An arginine on a loop of the target, a glutathione S-transferase from Actinomycetota, is the landmark of this site, with a helical phenylalanine for company. The binder is a nanobody of 117 residues, numbered sequentially rather than by an antibody scheme. Every structure and outcome here is a computed prediction, and none comes from an assay.

Target sequence: MTTSTPILHITERSLWEAARARGTYEMSTRGRTLQEEGFIHCSTRAQLPRTAAFYEGVDDLVVLVVDPSRLDAPVKYEAAKPGGEEFPHVYGPIPVDAVVDVETWD

Starting nanobody: EVQLVESGGGLVQPGGSLRLSCAASGGTFNIYMMGWFRQAPGKEREFVAAILWFDGHTAYADSVKGRFTISADNSKNTAYLQMNSLKPEDTAVYYCAKYRGYEPEDWGQGTLVTVSS

Co-folded model of the target and the binder:
Amino acid sequence: MTTSTPILHITERSLWEAARARGTYEMSTRGRTLQEEGFIHCSTRAQLPRTAAFYEGVDDLVVLVVDPSRLDAPVKYEAAKPGGEEFPHVYGPIPVDAVVDVETWD
Amino acid sequence: EVQLVESGGGLVQPGGSLRLSCAASGGTFNIYMMGWFRQAPGKEREFVAAILWFDGHTAYADSVKGRFTISADNSKNTAYLQMNSLKPEDTAVYYCAKYRGYEPEDWGQGTLVTVSS
């Protein structure tokens, strides 16, 4: 049984399905890849509604529940500026095996 | 080094309109998202609107939906905030921001909007 707190990633179902076929998930903020952003932007459960606001009007959203203990890449909690809210950033691909649950978002 | 310069603030009567501009210069390559925030005296800075540069998708605070419109002109690296049906509670310093991911990172100096008789 893991003691790590899951981190969450909201995305489109089609992107998750493509990642399942490929073996890794490599998208970050909406419309940007891991390579373009430098990390995969994730959220805690409490932060998720704020991130989801940028998906208003987008259909068929899912939330990837990621077990950080199954990641090869570092997870860093970072803010855009000093004193800002820190979000979990995954500095590398997320293996599909690290996604322990997939939830529907509204 | 990104520089953001707001303009268009001023004094306007209730029910009036203003259009704010935010011109971005310097390291503006790969703009992802721009937004507007506002801060009234004694209040926390609050989100107003944002626009994703690549597809024009917009998000608004509930308090301004239907009255304010954010837009972008990629050829001028400029974001706009059209503010219609202004109310005294819209009085604030309005700040433009350039985002890193979903968090504002770079800020302009602000432009004052006063809605008063």

That arginine, R30, is surrounded by binder residues from all three CDRs, while the target's F54 meets CDR1 and CDR3. Each mutant is made from the best design so far, the reference, and compared with it.

The first mutant pairs Y32→H with M33→L in CDR1. The binder's Y32 lies against the target's T29, R30 and R32 and hydrogen-bonds to the R30 backbone, while M33 rests on target F54. Predicted affinity is higher, and this becomes the reference. H32 keeps the backbone bond and the R32 contact, and L33 still covers F54. In CDR3, R100 gains a salt bridge to target E78 and a hydrogen bond to Y91, and Y102 packs against target Y55. The loops may have settled differently, but neither mutation can be credited alone.

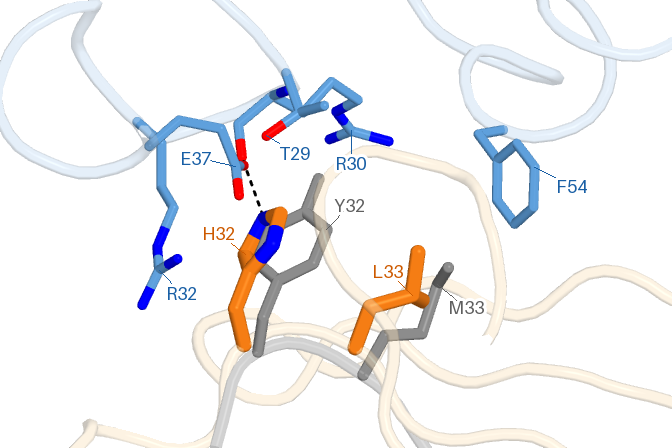
Y32→H and M33→L near target T29, R30, R32 and F54, with old side chains gray, new ones orange and target residues blue. In every panel, a dashed line is a polar contact in that particular model; the text goes by what most predictions agree on, which may be fewer bonds.

Next come N30→S in CDR1 and L52→F in CDR2. The binder's N30 makes a backbone hydrogen bond with target R32, and L52 leans on target R30. The calculation strongly favors the pair, and both are kept. S30 also hydrogen-bonds to R32, F52 spans target R30 and F54, and the binder's H32 picks up T29. A ring bridging the arginine and the phenylalanine is an attractive explanation, though the serine may contribute.

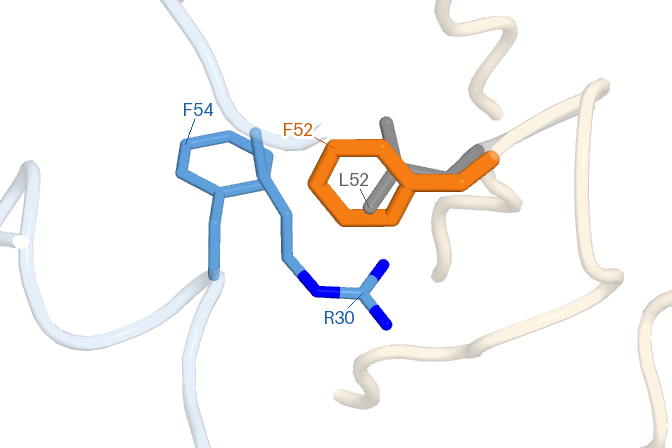
L52→F beside target R30 and F54.

G101→I and Y102→K alter neighbors in CDR3. G101 only grazes the target's T29, E37 and H41. Y102 nestles among target T29, H41, T51, F54 and Y55, hydrogen-bonding to Y55 and the R30 backbone. The combination is predicted to be very harmful, and no reliable complex emerges. Lysine is probably a poor fit for this partly aromatic pocket, and isoleucine may crowd the loop.

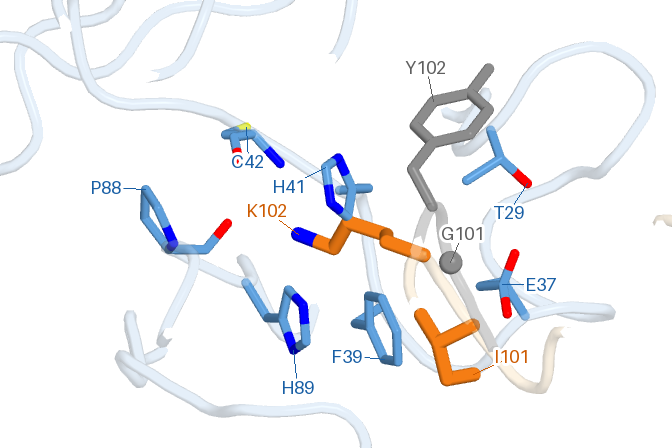
G101→I and Y102→K near target T29, E37, F39 and H41.

R100→A shortens a CDR3 side chain that, in the current reference, lies against target F39. This is predicted to be helpful and is carried forward. The alanine makes only glancing contact with target A80, while the binder's A50 now reaches target F54. Shedding a long, flexible side chain may let the nanobody seat better.

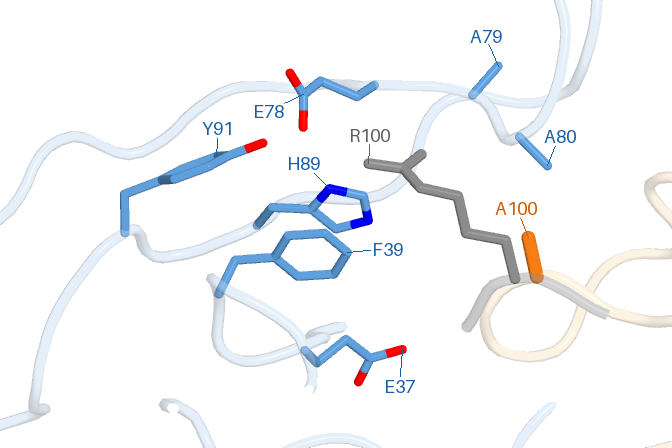
R100→A near target F39, E78, A80 and Y91.

Y99→R replaces a CDR3 ring that rests on target F54. Predicted affinity is much lower, with no dependable pose to inspect. The likely cost is putting a charge into a hydrophobic contact.

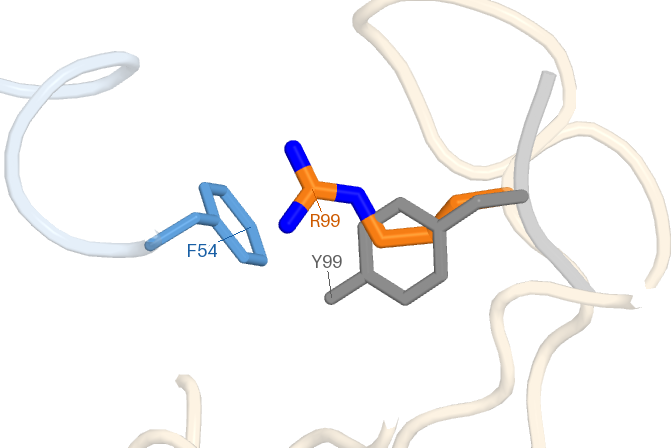
Y99→R beside target F54.

G101→N changes only the glycine that skims target T29, E37 and H41. The calculation strongly disfavors it and cannot place the binder with confidence. Glycine may be needed because space is tight, or because the loop takes a turn that other residues find difficult. A change here could therefore account for the earlier double mutant's loss by itself.

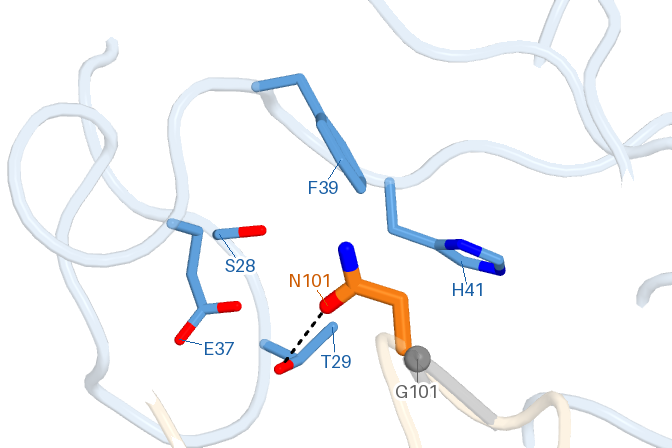
G101→N near target T29, E37 and H41.

With Y99→N, the ring against target F54 gives way to a small, neutral amide. This is predicted to be very harmful, leaving the docking uncertain. Charge cannot be the whole story at this position, and I suspect that both arginine and asparagine lack a suitable nonpolar surface.

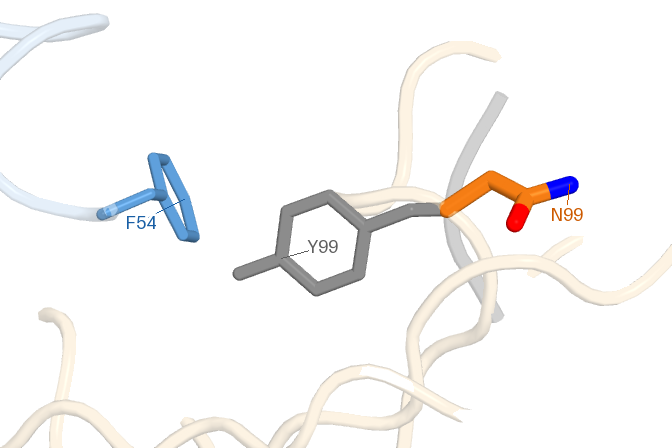
Y99→N beside target F54.

The next mutant combines F52→M, at the ring bridging target R30 and F54, with Y102→G, at the tyrosine that fills the pocket by target H41 and Y55. Predicted affinity is far lower, and no convincing pose is found. Glycine would leave the pocket empty and methionine offers no flat face to R30, but the two effects cannot be separated.

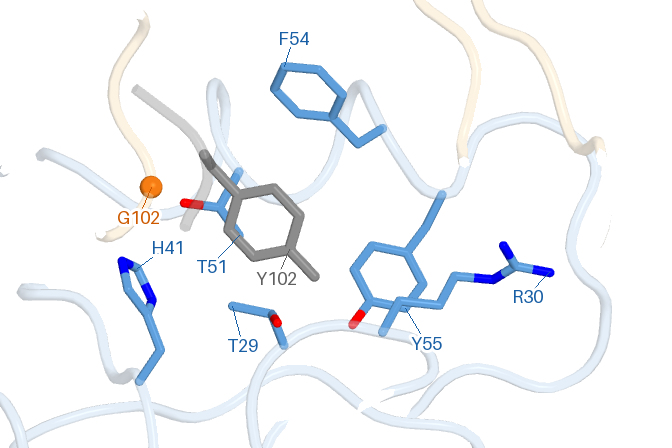
Y102→G among target T29, R30, H41, T51, F54 and Y55.

In CDR2, D55→Q replaces the aspartate that forms a salt bridge with target R30. It is heavily disfavored by the calculation, which yields no trustworthy complex. Glutamine can hydrogen-bond but is longer and uncharged, so this single mutation suggests that R30 needs a well-placed carboxylate.

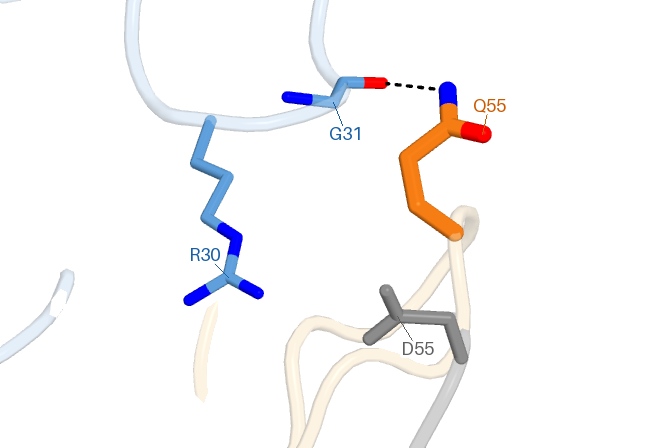
D55→Q beside target R30 and G31.

Y99→M puts a flexible thioether in place of the ring on target F54. The mutation is predicted to be helpful, and the mutant becomes the reference. M99 keeps the F54 contact, and the binder's H32 gains one with target G31. Taken with arginine and asparagine, this suggests that the position needs hydrophobic surface but not necessarily a ring. Methionine may simply mold to F54 better.

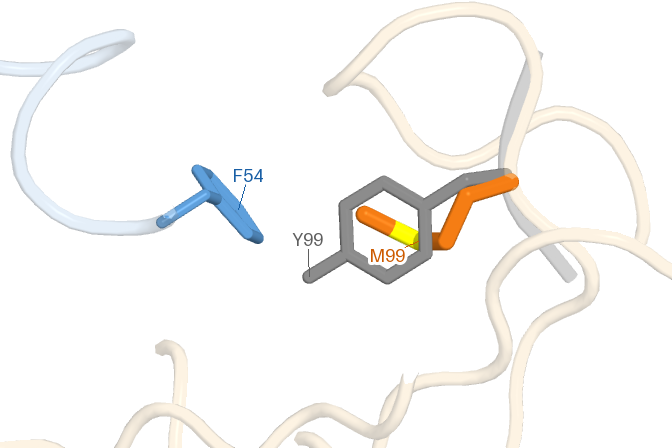
Y99→M beside target F54.

A100→R restores the original arginine where alanine now sits against target A80. Predicted affinity is much lower, and the pose is no longer reliable. The direction agrees with the earlier gain from alanine, but the contacts do not explain the size, since earlier references accommodated arginine. With M99 next door, the loop may have less room for it.

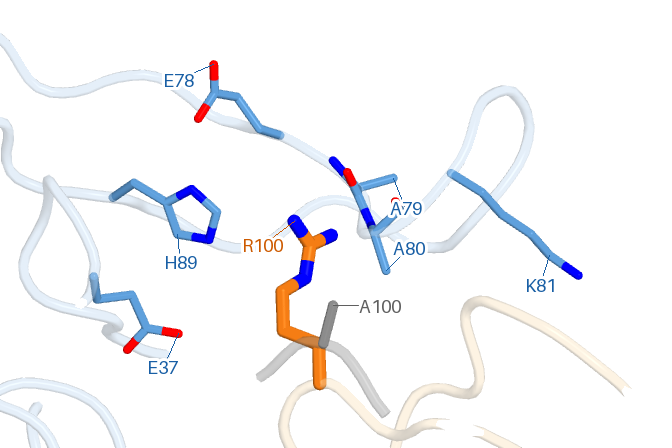
A100→R near target E78, A80 and K81.

A50→V and Y102→L are tried together. A50, in CDR2, touches target F54, and Y102 holds its pocket through packing and hydrogen bonds to target Y55 and R30. The calculation disfavors the pair by a wide margin and settles on no clear binding mode. Valine may be too bulky so close to F54, while leucine supplies neither the tyrosine's reach nor its hydroxyl.

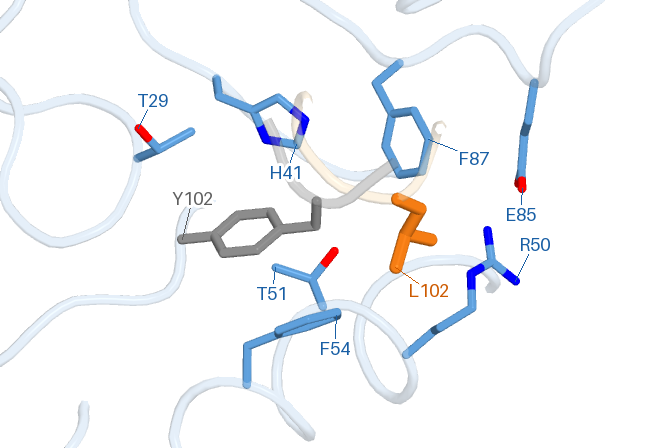
Y102→L near target T29, H41, T51 and F54.

D55→K and Y102→D change two partners of target R30, one salt-bridged to its side chain and the other hydrogen-bonded to its backbone. Together they are predicted to be very harmful, with no credible complex. Lysine would face a like charge, and aspartate would bring a carboxylate into a largely uncharged pocket. Either could be enough.

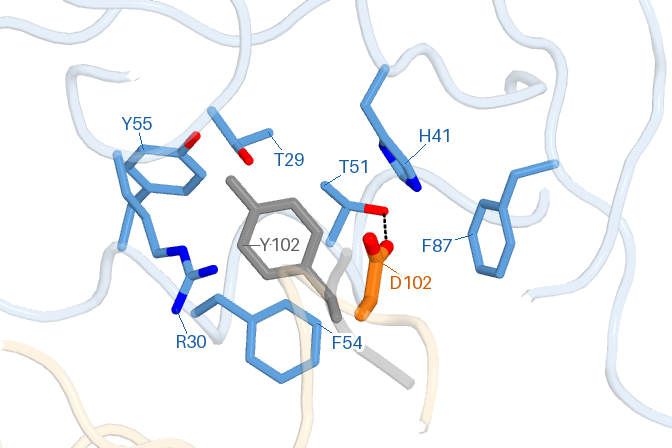
Y102→D among target R30, H41, F54 and Y55.

F52→H and Y102→F both keep a ring, at the bridge between target R30 and F54 and in the pocket by target Y55, respectively. Predicted affinity is far lower, and the placement is uncertain. Phenylalanine lacks the hydroxyl that presumably makes the tyrosine's hydrogen bonding possible, but the smaller, more polar histidine could equally be responsible.

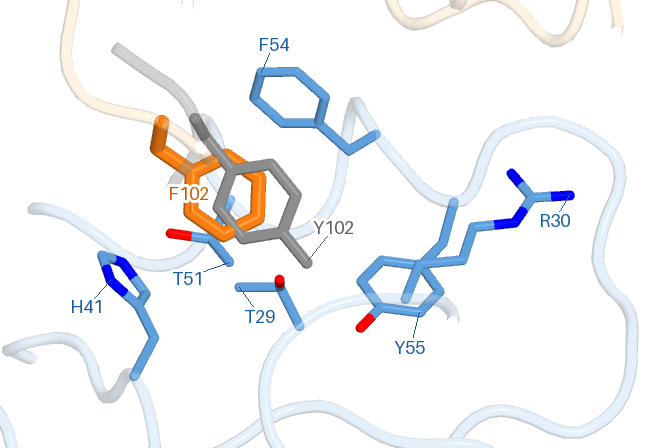
Y102→F among target R30, H41, F54 and Y55.

T58→I changes a CDR2 residue that just brushes target E56. The calculation strongly disfavors it and gives no secure pose. So slight a contact does not explain the result, and an effect on the shape of CDR2 is only a guess.

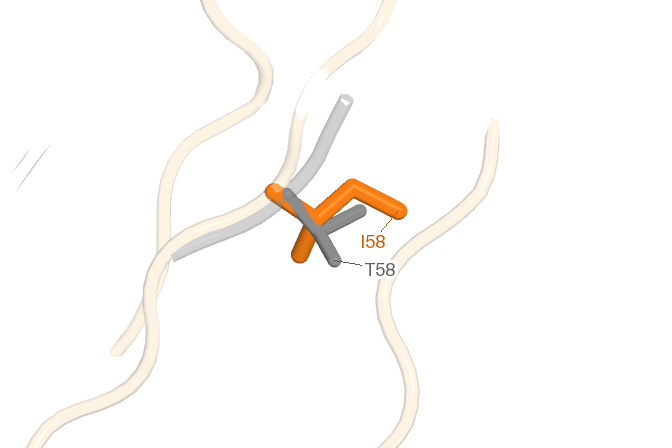
T58→I, with no target residue close enough to be drawn.

H57→L in CDR2 comes with E103→R in CDR3. The binder's H57 touches target R30, G57 and V58 and hydrogen-bonds to the E56 backbone. E103 forms a salt bridge with target R50 and lies against F87, though it is also near the like-charged E85. The pair is predicted to be very harmful, and no well-defined complex results. Leucine's side chain cannot hydrogen-bond, and arginine might trade relief near E85 for repulsion from R50.

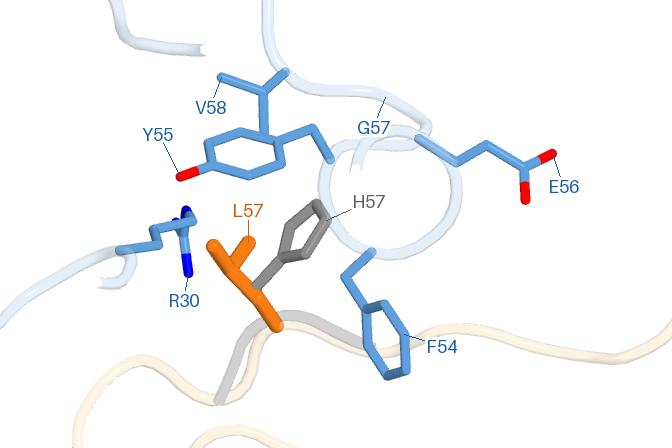
H57→L near target R30, E56, G57 and V58.

The best design overall is the reference reached with Y99→M, carrying N30→S, Y32→H, M33→L, L52→F, Y99→M and R100→A. Its predicted affinity is far higher than that of the starting nanobody, and its interface is modelled with confidence.

Final nanobody: EVQLVESGGGLVQPGGSLRLSCAASGGTFSIHLMGWFRQAPGKEREFVAAIFWFDGHTAYADSVKGRFTISADNSKNTAYLQMNSLKPEDTAVYYCAKMAGYEPEDWGQGTLVTVSS

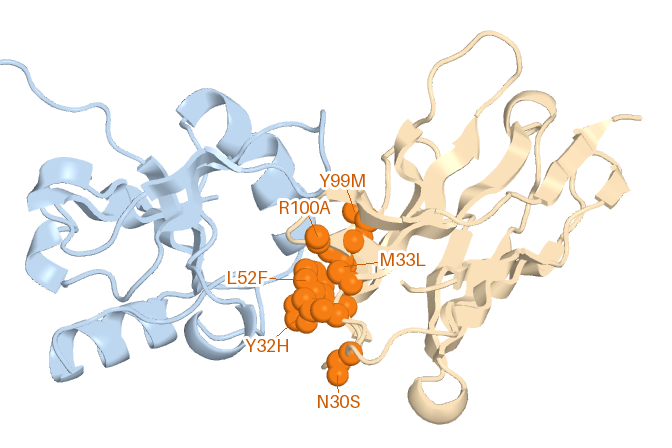
The whole final complex, with the target pale blue, the binder pale orange and side chains that differ from the start shown as orange spheres.

The predictions favor a binder that encloses both R30 and F54 of the target. For R30, that means a carboxylate at binder position 55, the rings of the binder's F52, F54 and H57 alongside, and hydrogen bonds to its backbone from H32 and Y102. The target's F54 wants a nonpolar cover, supplied by L33, F47, A50, F52, A59 and M99. At position 99 methionine is preferred to tyrosine, and arginine and asparagine are best avoided.

Further along CDR3, the calculation favors alanine at 100 and glycine at 101. Tyrosine is the prudent choice at 102, where it fills the pocket by target T29, H41, T51 and Y55, although it is only ever replaced alongside another mutation. At the rim, the binder's K65 and E103 pair with target E56 and R50, but neither is tested alone. Avoid neutralizing D55 or adding bulk at 100 and 101, and do not assume that a residue with little contact, such as the binder's T58, is free to change.